Student: The target is a PE domain-containing protein from Micromonosporaceae, possibly just one domain of it.

Its sequence is: MPENRGEVRVVLDALENEALKWVELADLMADLRGTAGGLGLNPMSFFCGDPLTASRLSSAYDDIFTLVQTLLKDAEAEFDQIAGALRIARDEYDGSDRTTASAFVRIYGE

The starting design, an 89-residue minibinder, is: SSEELRSALIRLRAALQSGELSNEEIADELEELLSEFIESSENEEAKEFAKILREFVKEYSGNISKARLSAVIEALMRLVELEMAEENQ

Co-folded model of the target and the binder:
């Protein structure tokens, strides 16, 4: 190649770099979920003199906790899936380019 | 106020659903509303949830999907409603 292989390498590197960004976001989501998990252990701040009000506030807090946990878990899974798809695309591009490069060399003989 | 913040979130949700604003514009506004909640809330646990949500929106960096934006809007709406319920104690 050298020029065709340089252009192919640039594309392969860009796809891998993009996949790595999504992996890092997935890792961040996992970290945020761990932090949020610690918050679910402290509902005592809602105990006041009115048991019915305390029960309502505790229930609302549990709903928020579940919503945030679900959001972060789903985002982590989505980001990992995107990274995986980008790496599959990279591998398909690399395979296609190798086939095209081989055909090109055969046709032009050099 | 909490009521004003709730009203802003309702309008933002409508803007997202209608396509009036791009996902990036919604994310920028949502980050501001999260910051307002964090600075005004007296509930430390609610603040920590909002900080987590703000980091989530910030790190998505303009590629955040409508589904994720909607989920954050709903989460912050719940936090605001919790704050309003506490204010009535």

What is the site like?

Tutor: It is mostly helical, with nonpolar target residues such as L32, L39, I64 and F79 alongside acidic ones such as D74 and E78. The binder meets it mainly with helices 3 and 4. All structures and outcomes here are computed predictions about the interface, not measurements. Each variant is built on the baseline, the best design so far, and compared with it.

Student: What verdict would you give the binder mutation Y60N?

Tutor: Strongly unfavourable; predicted binding falls sharply. Y60, on helix 3, rests against the target's W22 and F79, whereas the asparagine variant has no reliable placement. A small polar side chain probably cannot cover that nonpolar patch.

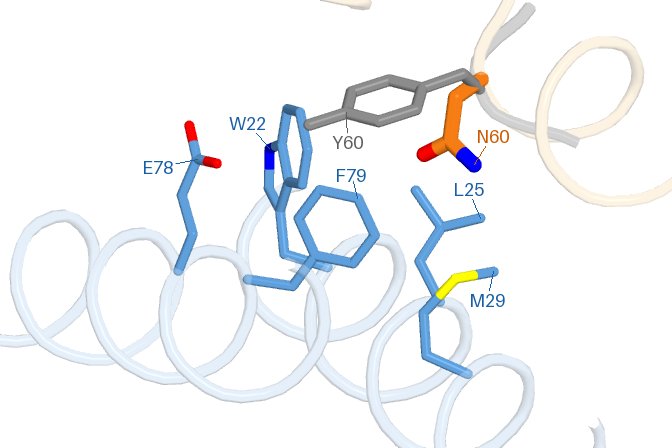
Y60N is overlaid on the baseline's pose, with the old side chain gray, the new one orange, and target W22, L25, M29, E78 and F79 blue. Here and below, any dashes link polar atoms that lie close in one sampled model; the text follows the consensus of the predictions, so the two can differ.

Student: Evaluate E86L: better binder, worse binder, or equivalent?

Tutor: A better binder, as modelled, so it becomes the baseline. This helix 4 position trades contact with target L57 for F46, and binder E74 and R78 both gain contact with target L67. Leucine plausibly suits these greasy surroundings better than a charged glutamate.

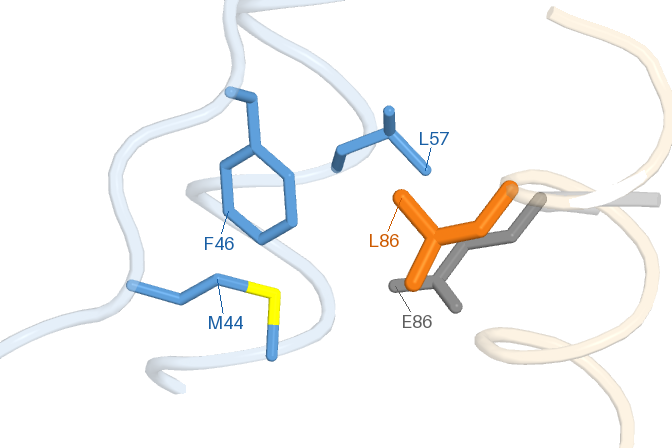
E86L is shown with target M44, F46 and L57.

Student: Claim: the L79K variant and the baseline bind about equally. True or false?

Tutor: False; it is predicted to bind far worse. L79, on helix 4, lies against target I64, and with lysine no dependable binding arrangement emerges. The likely cost is burying a charge against a hydrocarbon side chain.

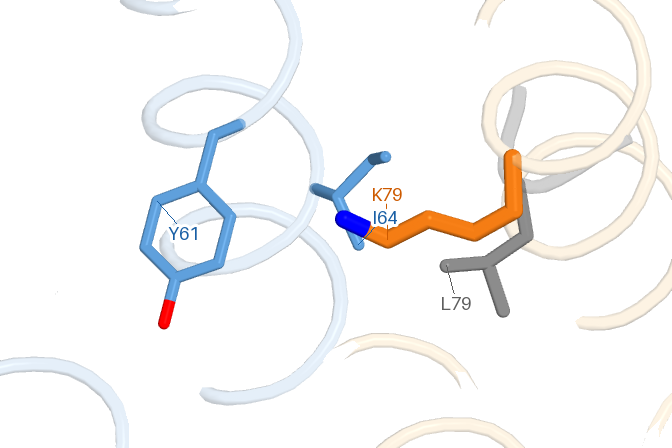
L79K is overlaid on the baseline's pose beside target Y61 and I64.

Student: Is the binder worse after N63I?

Tutor: Yes, it is expected to bind worse. This loop residue touches target W22 as either asparagine or isoleucine, so the contacts don't explain the drop. Perhaps asparagine better suits the loop's backbone shape.

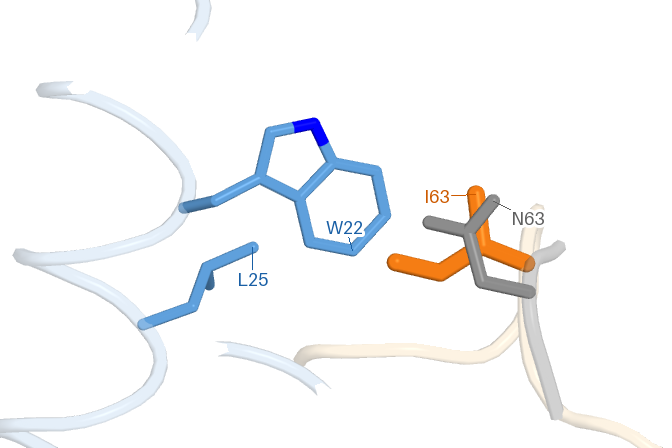
N63I is shown with target W22 and L25.

Student: Can you tell me whether E45R makes this a weaker binder?

Tutor: Yes, weaker in the prediction. On helix 3, glutamate touches target M44 and Y61. Arginine touches N42 and Y61 and hydrogen-bonds to target S45 and Y61, while binder E74 loses target L67. The new bonds apparently fail to repay what is lost.

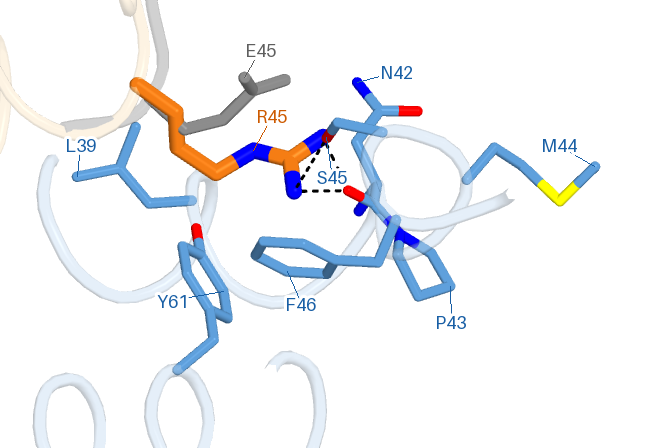
E45R is shown with target residues including N42, M44, S45 and Y61.

Student: What is your verdict on I52R?

Tutor: Very unfavourable; computed binding drops steeply. I52, on helix 3, nestles among target L32, T35, A36 and L72, and the arginine variant cannot be placed with confidence. A long, charged side chain seems ill suited to this largely nonpolar hollow.

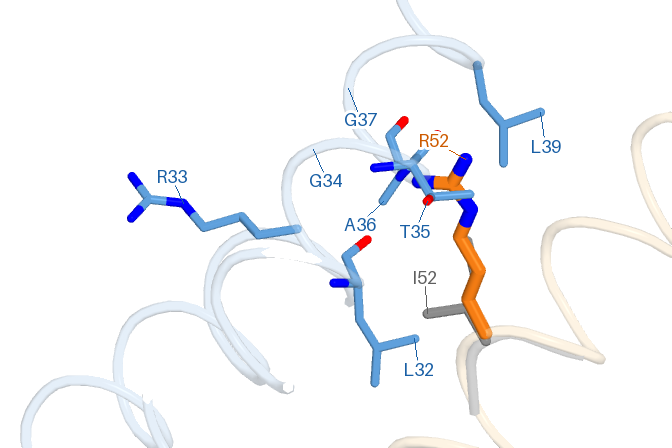
I52R is overlaid on the baseline's pose near target L32, T35, A36 and L39.

Student: How does I52G come out: better, worse, or equivalent?

Tutor: A far worse binder, by prediction. Glycine removes the side chain that meets target L32, T35, A36 and L72, and the complex becomes uncertain. It probably leaves the hollow empty and may also loosen the binder's helix.

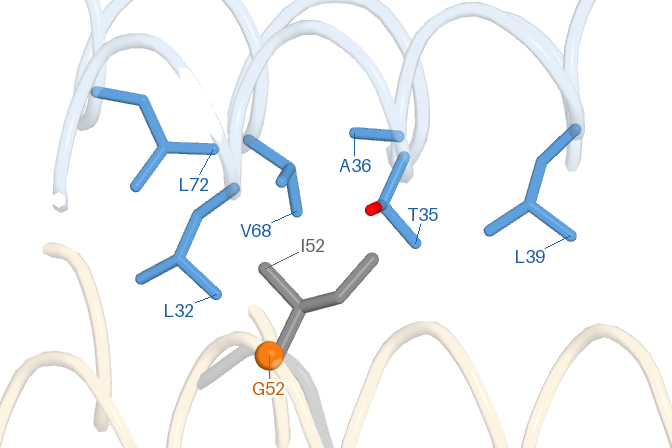
I52G is overlaid on the baseline's pose near target L32, T35, A36 and L72.

Student: True or false: the L53Y variant binds about as well as the baseline?

Tutor: False; modelled binding is much worse. L53, on helix 3, only grazes target V68 and L71. Tyrosine presses against both, but binder E74 loses target L67 and binder L82 loses target I64. The larger ring may wedge helix 4 away, adding contact locally at a cost elsewhere.

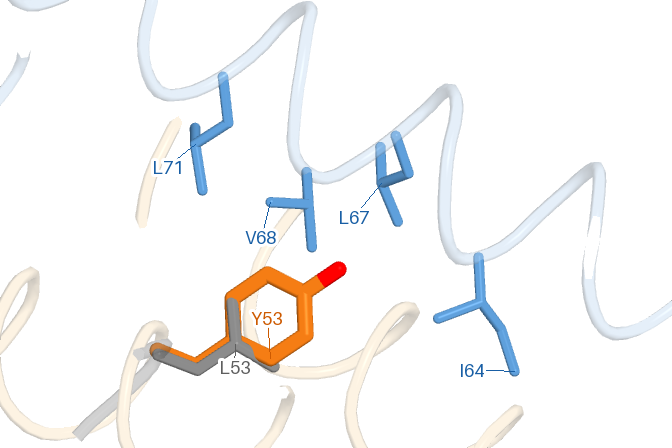
L53Y is shown with target I64, L67, V68 and L71.

Student: Does E55Q leave the binder worse than the baseline?

Tutor: No, predicted binding is about the same, and the baseline stays. Both side chains reach from helix 3 to target L32, suggesting that the negative charge matters little here.

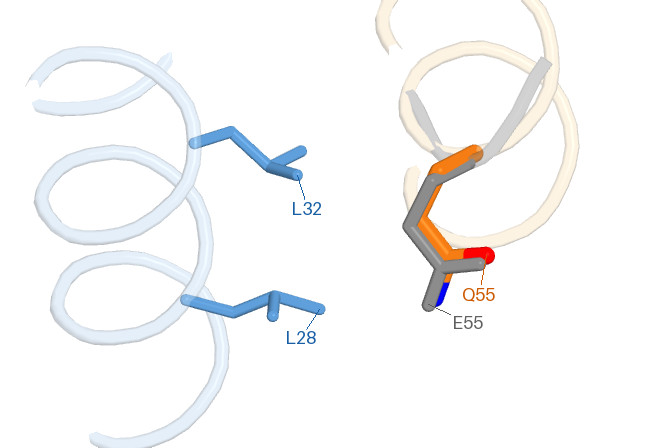
E55Q is shown with target L28 and L32.

Student: I wonder whether I52M weakens binding.

Tutor: Yes, it is predicted to be far weaker. Methionine keeps target T35 and A36 and picks up L39, but gives up L32 and L72; binder E74 also loses target L67. Being nonpolar seems insufficient here, and isoleucine's compact, branched shape probably matters.

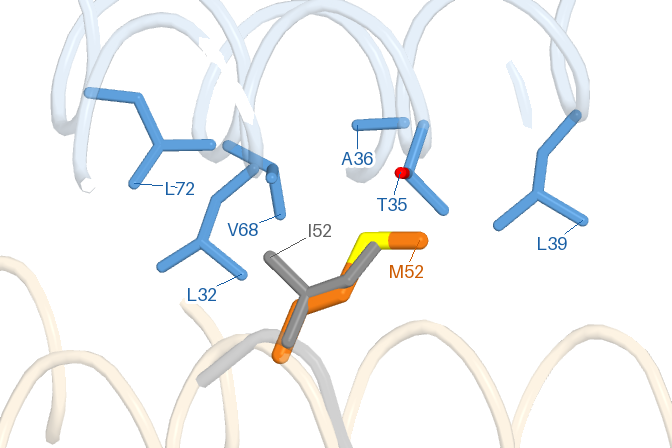
I52M is shown with target L32, T35, A36, L39, V68 and L72.

Student: What verdict does R78L get?

Tutor: Highly unfavourable; expected binding goes far down. R78, on helix 4, lies along target I64 and L67, while the leucine variant finds no trustworthy fit. A shorter, branched side chain may lack the reach or flexibility this spot needs.

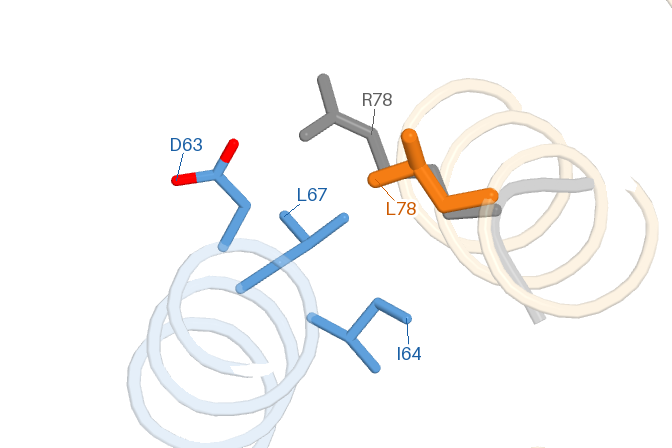
R78L is shown with target D63, I64 and L67.

Student: Evaluate E55T: better, worse, or equivalent?

Tutor: Better, as computed, so it joins E86L in the baseline. Threonine touches target L32 just as glutamate does, and binder R78 loses target L67, so the contacts don't account for the gain. Since glutamine changes little, threonine's smaller, branched shape may matter more than the loss of charge.

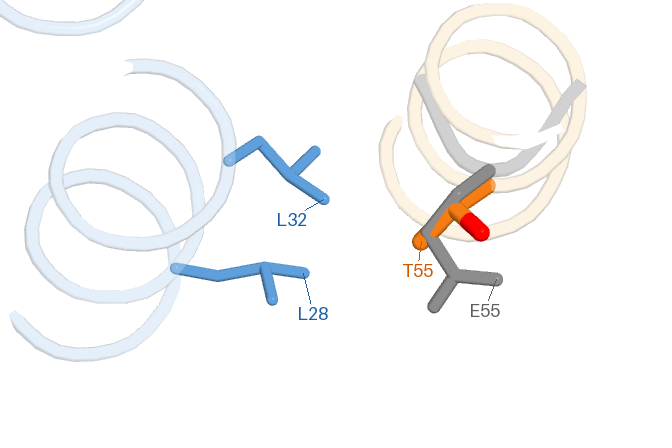
E55T is shown with target L28 and L32.

Student: Claim: L79Y leaves binding about equal to the baseline's. True or false?

Tutor: False; predicted binding is far worse. Tyrosine still touches target I64, but other contacts shift. Binder F49 trades target I64 for A36, and binder N43 and E45 lose target M44. E45 gains a hydrogen bond to target S45, and binder L86 gains target L57. The ring's bulk probably disturbs a fit that leucine allows.

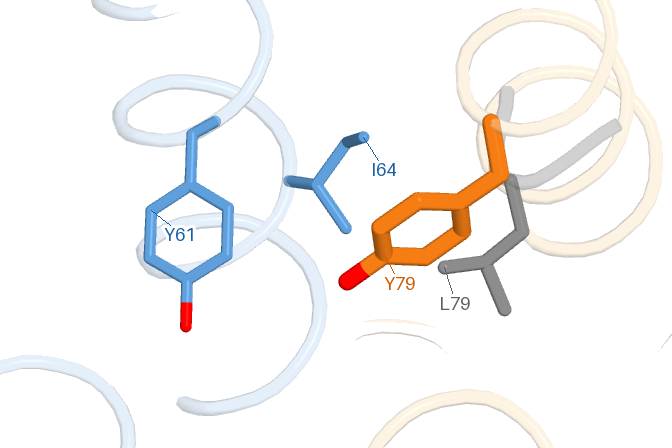
L79Y is shown with target Y61 and I64.

Student: Is the R78M variant a worse binder than the baseline?

Tutor: No, it is modelled as about the same, so arginine stays. Methionine keeps target I64 and adds D63. Binder N43 and L82 gain target F46, while N43 and E45 lose target M44 and binder E74 loses target L67. Set beside leucine's result, this suggests that a long, flexible chain matters more than charge.

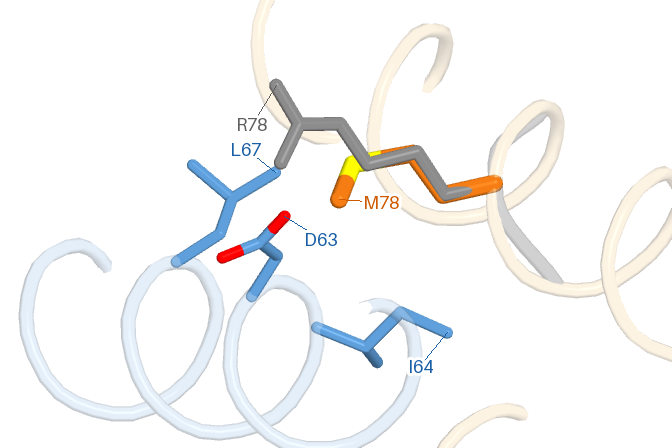
R78M is shown with target D63, I64 and L67.

Student: Would you say E48I makes the binder weaker?

Tutor: Yes, a weaker binder is predicted. Either residue on helix 3 touches target L39, though binder E74 loses target L67. The local contact offers no clear explanation; a nonpolar neighbour does not guarantee that a nonpolar replacement helps.

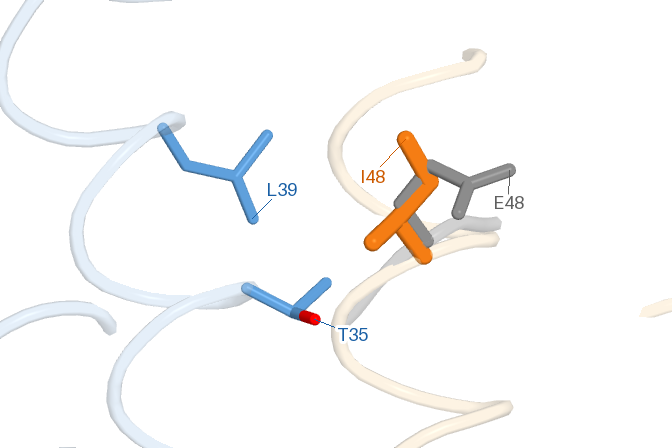
E48I is shown with target T35 and L39.

Student: What verdict would you give Y60L?

Tutor: Favourable; predicted binding goes up, and the mutation is kept. In the baseline, tyrosine hydrogen-bonds to target E78 and touches F79. Leucine gives up that bond, keeps F79 and adds target M29. Binder R68 gains target A75, while binder I52 loses target L72. Given asparagine's result, nonpolar packing seems to be what counts here, with no need for a ring.

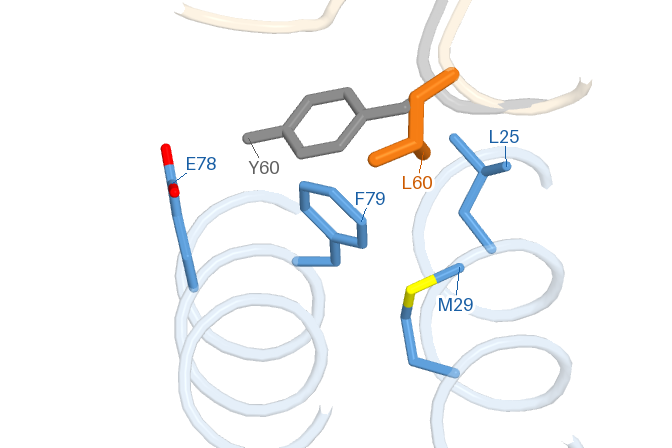
Y60L is shown with target L25, M29, E78 and F79.

Student: Which design is best overall?

Tutor: The one carrying E86L, E55T and Y60L. It is predicted to bind far better than the start, with a confidently modelled interface.

Its sequence is: SSEELRSALIRLRAALQSGELSNEEIADELEELLSEFIESSENEEAKEFAKILRTFVKELSGNISKARLSAVIEALMRLVELEMALENQ

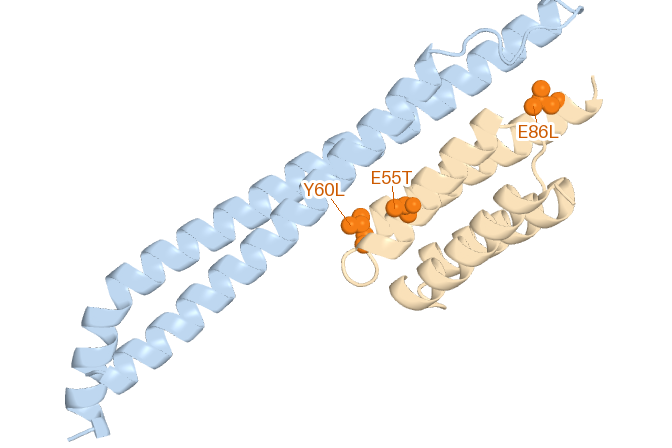
The whole final complex is shown with the target pale blue, the binder pale orange, and the side chains changed by E55T, Y60L and E86L as orange spheres.

Student: So what does this target want from a binder?

Tutor: The predictions favour a closely fitted nonpolar face across two helices. On binder helix 3, I52 meets target L32, T35 and A36, and L60 covers target M29 and F79. Binder F49 contacts the target's L39, Y61, I64, F65 and V68, and binder F56 its M29, L71, L72 and A75, though neither is tested by mutation. On helix 4, L79, L82 and L86 cover target I64 and F46 between them. Binder R68 and R78 add salt bridges to target E78 and D63, respectively.

On the binder, the predictions favour isoleucine at 52, leucine at 60, 79 and 86, threonine at 55, and a long, flexible arginine or methionine at 78. They disfavour positive charge at 45, 52 or 79, tyrosine's bulk at 53 or 79, glycine or methionine at 52, and asparagine at 60. They also warn against adding nonpolar residues indiscriminately: isoleucine at 48 or 63 and leucine at 78 all lower predicted binding.